# Changing a minibinder against a periplasmic 5'-nucleotidase

The target is the periplasmic bifunctional UDP-sugar hydrolase/5'-nucleotidase from Gammaproteobacteria.

Target sequence: MNGLLEGDRSKVRFVQTNMGRVILAAQIARTGADFGVMSGGGIRDSIESGDITYKSVLRVQPFGNIVVYADMSGKEVIDYLTAVAQMKPDSGAYPQFANVSFVAKEGKLTDLKIKGEPIDPAKTYRMATLSFNATGGDGYPRIDNKPGYVNTGFIDAEVLKEFIQQNSPLDAAAFAPKGEVSWL

Starting minibinder sequence: GEDLDRDWTIEELERAIFQEARRHGIELSYDEFDRLAPALFRRARRGEGVDLREEVRLAEAERRAR

The two are predicted to dock like this:
Amino acid sequence: MNGLLEGDRSKVRFVQTNMGRVILAAQIARTGADFGVMSGGGIRDSIESGDITYKSVLRVQPFGNIVVYADMSGKEVIDYLTAVAQMKPDSGAYPQFANVSFVAKEGKLTDLKIKGEPIDPAKTYRMATLSFNATGGDGYPRIDNKPGYVNTGFIDAEVLKEFIQQNSPLDAAAFAPKGEVSWL
Amino acid sequence: GEDLDRDWTIEELERAIFQEARRHGIELSYDEFDRLAPALFRRARRGEGVDLREEVRLAEAERRAR
Repeated sequence: MNGLLEGDRSKVRFVQTNMGRVILAAQIARTGADFGVMSGGGIRDSIESGDITYKSVLRVQPFGNIVVYADMSGKEVIDYLTAVAQMKPDSGAYPQFANVSFVAKEGKLTDLKIKGEPIDPAKTYRMATLSFNATGGDGYPRIDNKPGYVNTGFIDAEVLKEFIQQNSPLDAAAFAPKGEVSWL
Repeated sequence: GEDLDRDWTIEELERAIFQEARRHGIELSYDEFDRLAPALFRRARRGEGVDLREEVRLAEAERRAR
């Protein structure tokens, strides 16, 4: 690990973080998803520069959440992300994103893009998330009762550990957020 | 285990609280976990008995009373 993966509560509940990017990149890679979402309160620690242990990964994600995904229409994605964008800073519900960009203004999302492409309401997209949020945790819209929902059975910390190992040495700066999401 | 002793880690406590809530169909927010976990950790390290089932139930009851 080169650099800091920022997972402190003073950051993950207020701003996009490279830790959120890495966690969600791991989930996207495991599921073939187009984008990822999770509540920032699920990120419990940082990972410092140096060797990564399973213990350091468990400090970040200690809960044993399961990686899940849902195949959703673009319209369903718009509705979901509009609701999630209402989760305010200084709350565990504040969202972390990967492969999503938008500007939120007056309760609406503008310029919504998935993997850099404008969202198409009729197209099917795959969202990766964690079981906690999928079942309504932190007030997130439930998706576990929809036809496109899949519970993979993969433990979040194990998926993260494997991703870091497969991409070793991981460069934390490569995952730095670049203002992809903003609120006006 | 419903009770914790003095030898567990904060990570073990957080997992135990989460699993206890799930076992009883109680959905806690991460903010609720954040309030609950440090308090239970301090009590357990002092050697005080901690009933996870009751503590999770009380946390849910507080949320519903809002």

All structures and binding outcomes here are computed predictions, plausible but not measured.

## Step 1

Problem: Is the binder change R53L predicted to be enhancing, neutral or detrimental for affinity?

Solution: Neutral. Neither side chain holds a contact with the target from this site on helix 3. Elsewhere, binder F33 settles against target R44 and F63, and binder E14 loses its salt bridge to R44. The starting design remains the template, meaning the best design so far.

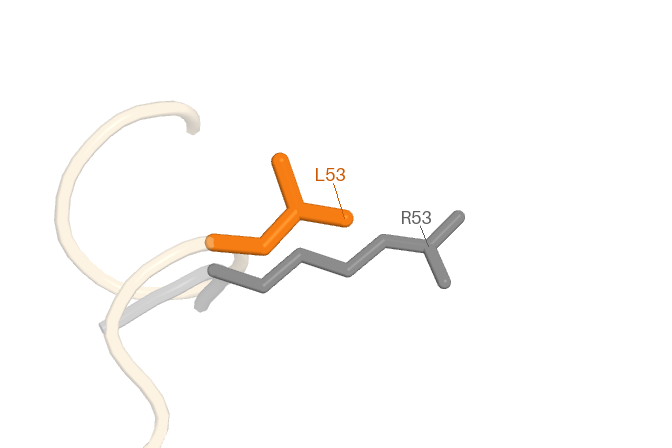
R53L, with the old side chain gray and the new one orange; target residues, blue in other close-ups, are too distant to appear. Only one of the repeated predictions is pictured each time, with dashes for its possible hydrogen bonds; the text goes by what most predictions agree on, which may be fewer bonds.

## Step 2

Problem: Could you tell me whether L28F/D34N improves the predicted affinity?

Solution: No, it drops. On binder helix 2, D34 forms salt bridges with target R9, R13 and R44, whereas neutral N34 only hydrogen-bonds to R44. Binder loop residue 28 just grazes the target either way. The lost charge is the likelier cause, though the changes are not separated.

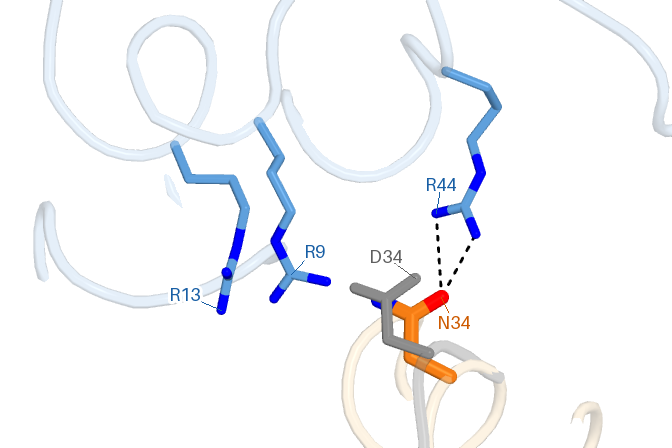
D34N beside target R9, R13 and R44.

## Step 3

Problem: What is the expected affinity change for F18L/D34I?

Solution: A large decrease. In the template, F18 on helix 1 rests against target F63 and F132, while D34 pairs with the target's arginines. The variant cannot be placed reliably on the target, and either change could be responsible.

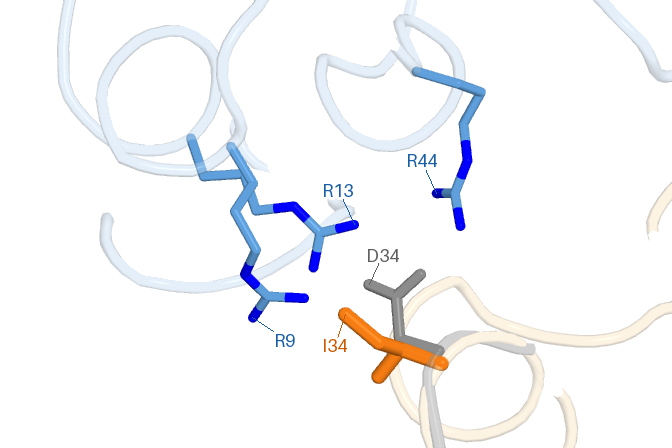
D34I laid onto the template's pose, with target R9, R13 and R44.

## Step 4

Problem: Give a verdict on D34F: is predicted binding tighter, looser or the same?

Solution: Much looser. Replacing binder D34 alone is enough to leave no dependable binding pose. A bulky, uncharged ring is presumably a poor partner for a cluster of positive target arginines.

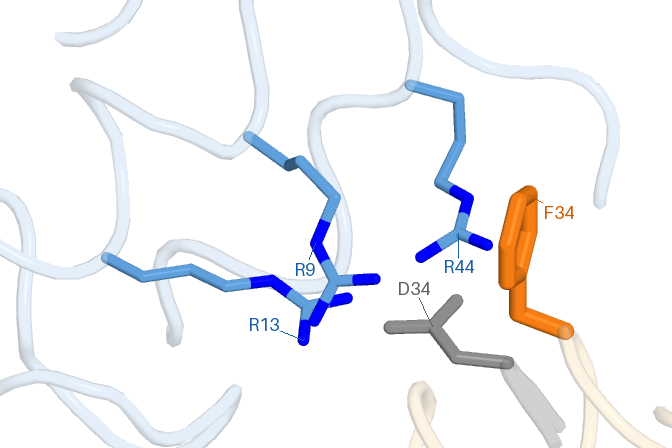
D34F with target R9, R13 and R44.

## Step 5

Problem: Classify the computed effect of E27R/L36P on affinity: enhancing, neutral or detrimental?

Solution: Strongly detrimental. In the template, loop residue E27 hydrogen-bonds to the backbone of target G137, and L36 has no lasting target contact. The variant's placement is uncertain. Proline may disrupt binder helix 2, which carries D34, but this pair alone cannot establish that.

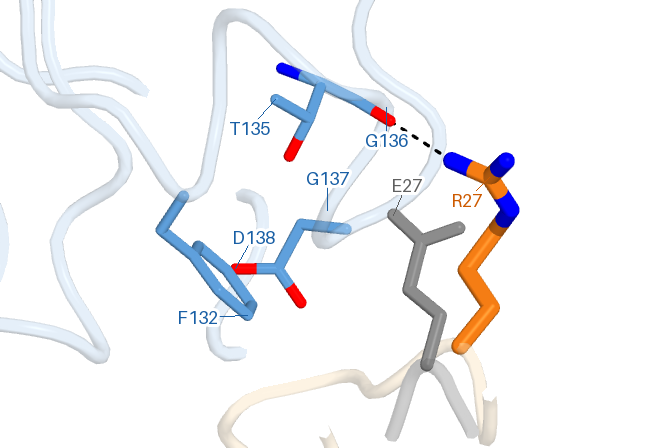
E27R near target F132 and T135 through D138.

## Step 6

Problem: Would you say that E14A/R53L improves the modelled affinity?

Solution: Yes, it improves. On binder helix 1, A14 gives up the glutamate's salt bridge to target R44 but still lies against target F63. Binder L53 stays out of contact. Since R53L alone is neutral, E14A probably drives the gain, though the contacts do not show why. Both changes enter the template.

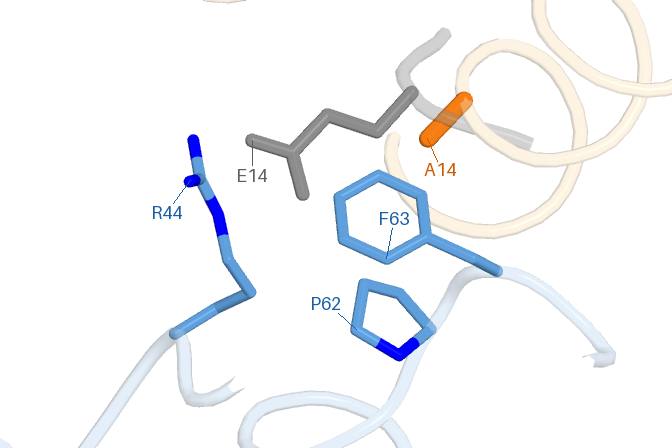
E14A with target R44, P62 and F63.

## Step 7

Problem: How is affinity expected to respond to R15N/D34Y?

Solution: It falls steeply. Template R15, on helix 1, hydrogen-bonds to the backbone of target P62 and touches target F63. The variant has no convincing pose. Losing the binder's D34 salt bridges could suffice, as step 4 suggests, so the effect of R15N is unknown.

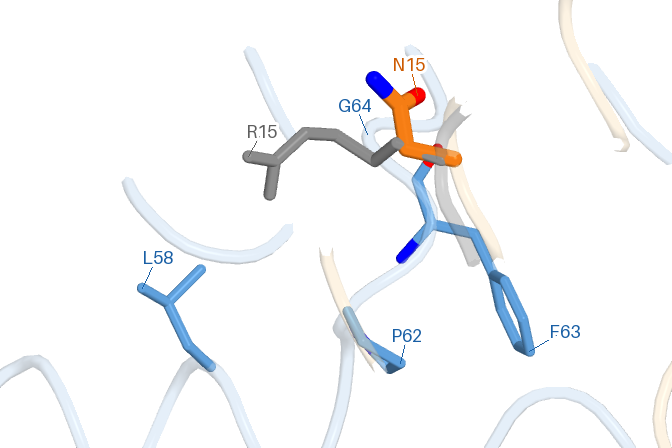
R15N overlaid on the template's pose, near target L58, P62, F63 and G64.

## Step 8

Problem: Your verdict on R42E: tighter, looser or the same predicted binding?

Solution: Tighter. Position 42 on binder helix 2 makes no stable target contact before or after, while binder R15 trades its hydrogen bond to target P62 for packing against it. A more negative binder might suit this arginine-rich site, but the contacts offer no clear explanation. R42E joins the template.

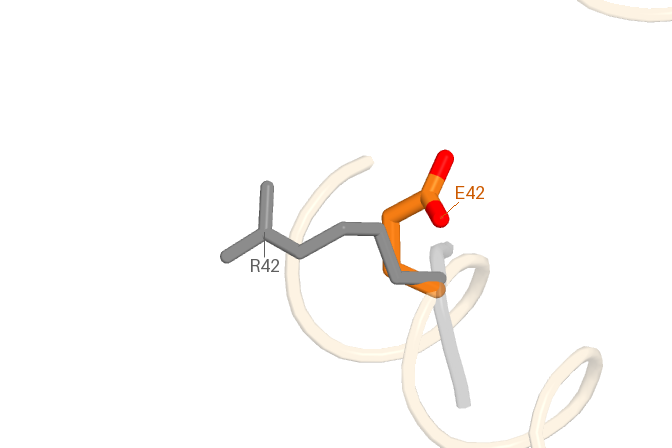
R42E, with the old binder laid onto the new pose and no target residue near enough to draw.

## Step 9

Problem: Is R22F enhancing, neutral or detrimental for computed affinity?

Solution: Strongly detrimental. From binder helix 1, R22 hydrogen-bonds to the backbone of target F63 and G64. A phenyl ring cannot donate such bonds and finds no lasting contact instead, which probably accounts for the loss. The template's salt bridge from E11 to target R44 also disappears.

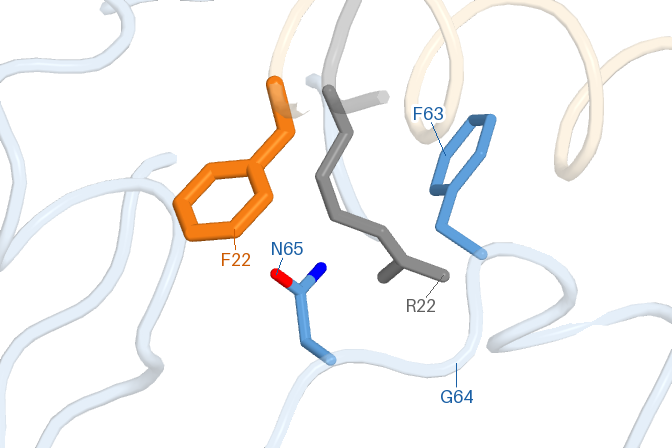
R22F beside target F63, G64 and N65.

## Step 10

Problem: Can you tell me whether D34Q improves the predicted affinity?

Solution: No, it drops sharply. Glutamine is polar, but it cannot reproduce the salt bridges of binder D34, and no trustworthy pose emerges. The target's arginines appear to need a negative charge as well as a hydrogen-bond acceptor.

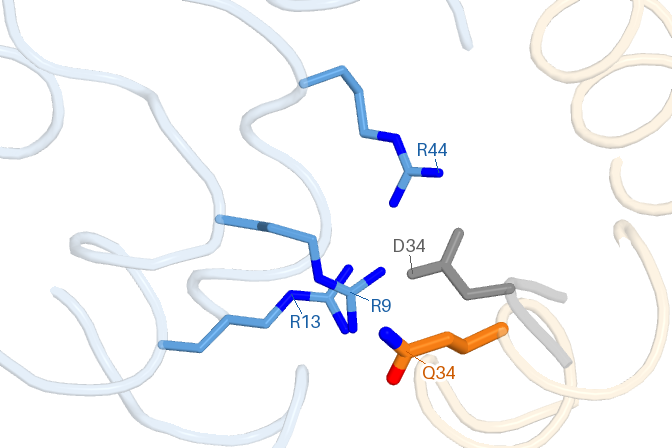
D34Q placed on the template's pose, with target R9, R13 and R44.

## Step 11

Problem: What affinity change is expected from L28Q?

Solution: A large decrease. Binder L28 only brushes the target, whereas Q28 packs against target F132 and forms a backbone-to-backbone hydrogen bond with target D138. However, binder R22 loses its bonds to target F63 and G64, and binder R15 leaves target P62. The loop's new contacts may come at the expense of helix 1.

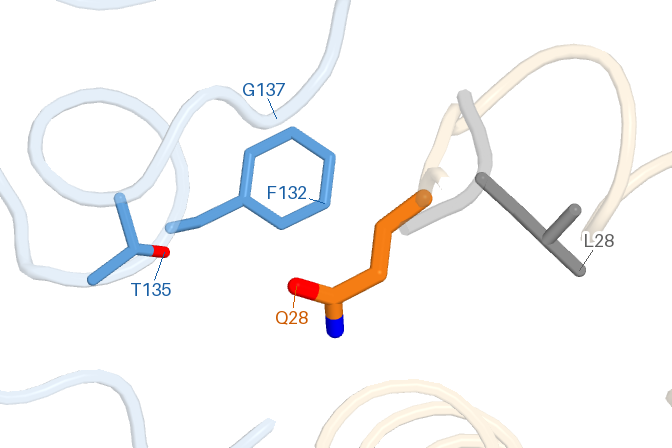
L28Q with target F132, T135 and G137.

## Step 12

Problem: Does S29Y/Y30D make modelled binding tighter, looser or the same?

Solution: Much looser. In the template, loop residue S29 leans on target D138. Binder Y30, on helix 2, nestles against target G41, G42, F63 and F132 and hydrogen-bonds to target N65 and, through its backbone, D138. The variant has no reliable placement. Losing that ring seems the likelier cause, though S29Y may contribute.

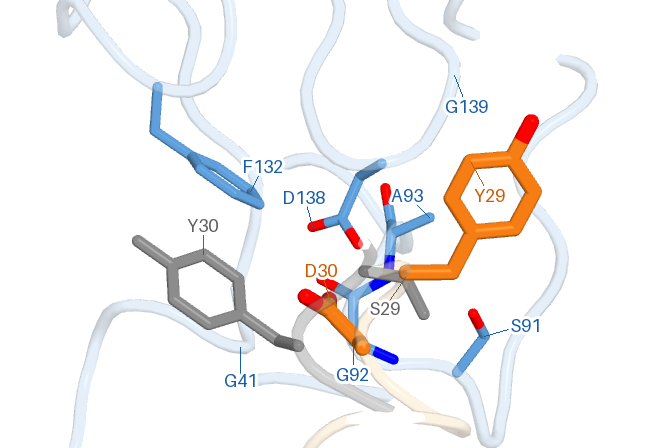
S29Y/Y30D laid onto the template's pose, near target residues including G41, S91, F132 and D138.

## Step 13

Problem: Classify the predicted effect of E27R on affinity: enhancing, neutral or detrimental?

Solution: Neutral. Binder E27 now rests on target G136, and R27 merely skims target T135 and G136. Tolerance of this charge reversal points to L36P as the trouble in step 5, albeit on an earlier template. E27 stays.

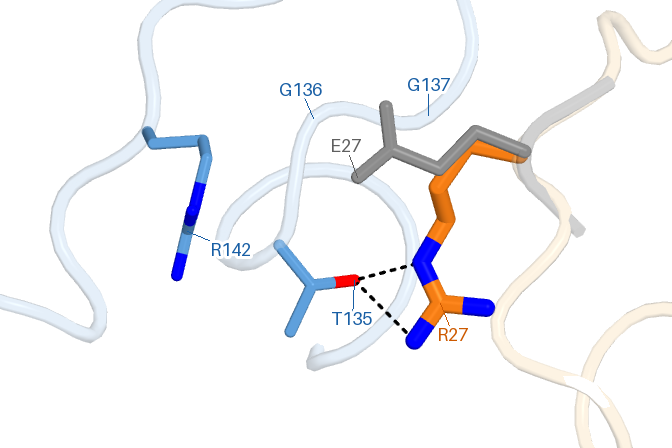
E27R near target T135, G136, G137 and R142.

## Step 14

Problem: Would you tell me whether F18L improves the computed affinity?

Solution: No, it drops greatly. Binder L18 still meets target F63 but no longer reaches F132. Binder E11, R15 and R22 also lose contacts with target R44, P62 and F63, respectively, while binder A14, E27 and F33 gain others. This wider rearrangement may matter more than the missing ring itself.

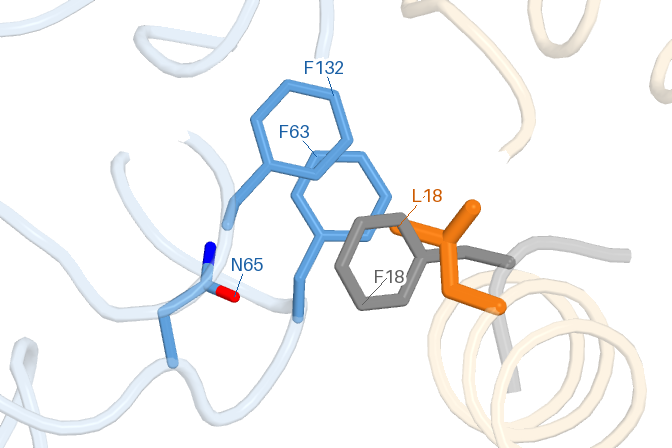
F18L with target F63, N65 and F132.

## Step 15

Problem: What is the expected affinity change for E27D/D34I?

Solution: A large decrease. E27D shortens the binder side chain beside target G136, and D34I removes the charge facing the target's arginines. No credible pose results. Given the other variants at these positions, D34I is the main suspect.

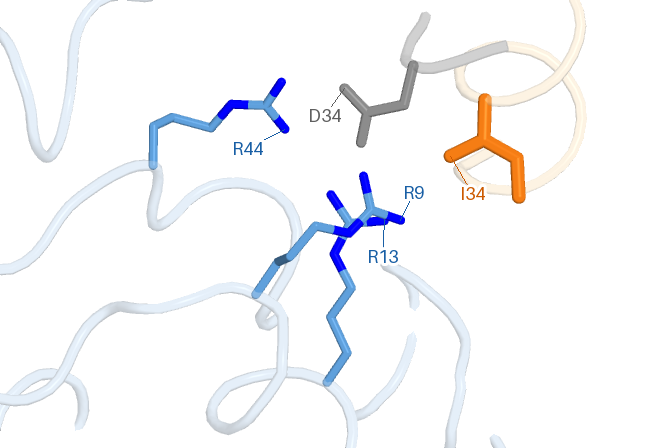
D34I superimposed on the template's pose, beside target R9, R13 and R44.

## Step 16

Problem: Give a verdict on Y30R/F33W: tighter, looser or the same predicted binding?

Solution: Much looser. Both original rings on binder helix 2 touch target F132, and the variant's position is unresolved. Arginine may fit the tyrosine's site poorly, or tryptophan may crowd it; this pair cannot distinguish the two.

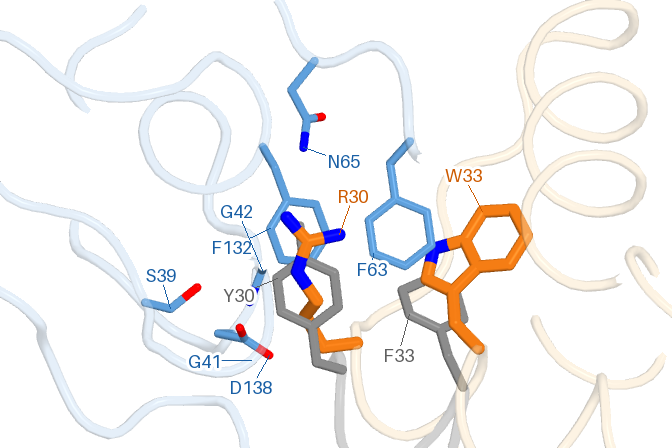
Y30R/F33W with target residues including G41, G42, F63, N65 and F132.

## Step 17

Problem: Is F18V/F33I enhancing, neutral or detrimental for modelled affinity?

Solution: Enhancing. Both binder positions lose contact with target F132, though V18 still touches target F63. Binder E27 now lies against F132, and binder R22 exchanges its hydrogen bond to target G64 for one to N65. Unlike F18L alone, these smaller, branched residues may together let the interface settle more favorably. Neither can be credited separately, and both enter the template.

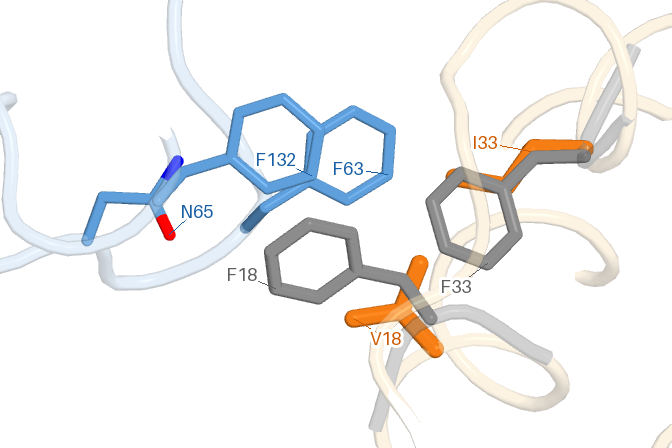
F18V/F33I beside target F63, N65 and F132.

## Step 18

Problem: Could you say whether R22G improves the predicted affinity?

Solution: No, it drops. Glycine loses the hydrogen bonds from binder R22 to target N65 and the F63 backbone, and may also loosen helix 1. A new bond from binder E27 to target T135 apparently does not compensate. R22 stays.

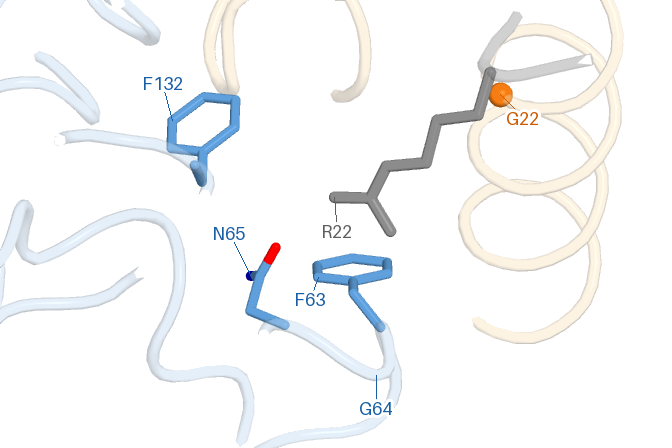
R22G with target F63, G64, N65 and F132.

## What the predictions favor

The best design in the series is the template from step 17. It carries E14A/F18V/F33I/R42E/R53L and ranks far above the start, with a confidently predicted interface.

Final sequence: GEDLDRDWTIEELARAIVQEARRHGIELSYDEIDRLAPALFERARRGEGVDLLEEVRLAEAERRAR

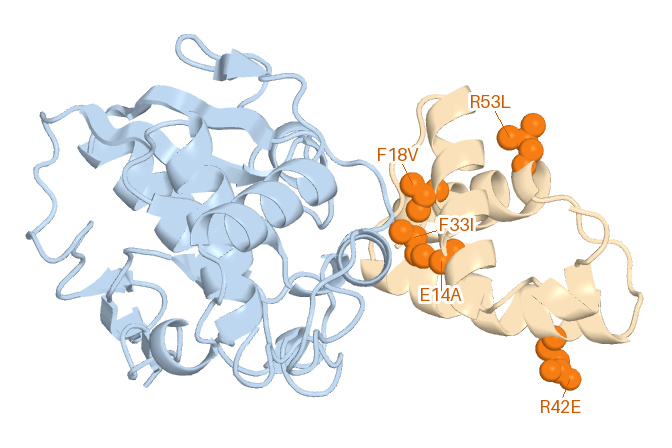
The final complex, with the target pale blue, the binder pale orange and side chains that differ from the start as orange spheres.

Most consistently, the predictions favor aspartate at binder position 34, facing target R9, R13 and R44: every variant replacing it fares worse. Binder D31, never varied, adds a salt bridge to R13 and hydrogen bonds to target S91 and G92. Tyrosine appears to suit binder position 30, against target G41, G42, F63 and F132, although it is only replaced alongside other changes.

On binder helix 1, the predictions favor R22 as a long hydrogen-bond donor to the target loop from F63 to N65. Small nonpolar residues at binder positions 14 and 18 pack against F63, with V18 supported only in combination with I33. Binder E11 pairs with target R44, and binder R15 rests on target P62. Away from the interface, glutamate is preferred to arginine at binder position 42.

The predictions argue against neutralizing binder D34, replacing R22, introducing L28Q or F18L alone and, probably, removing the Y30 ring or putting proline within helix 2.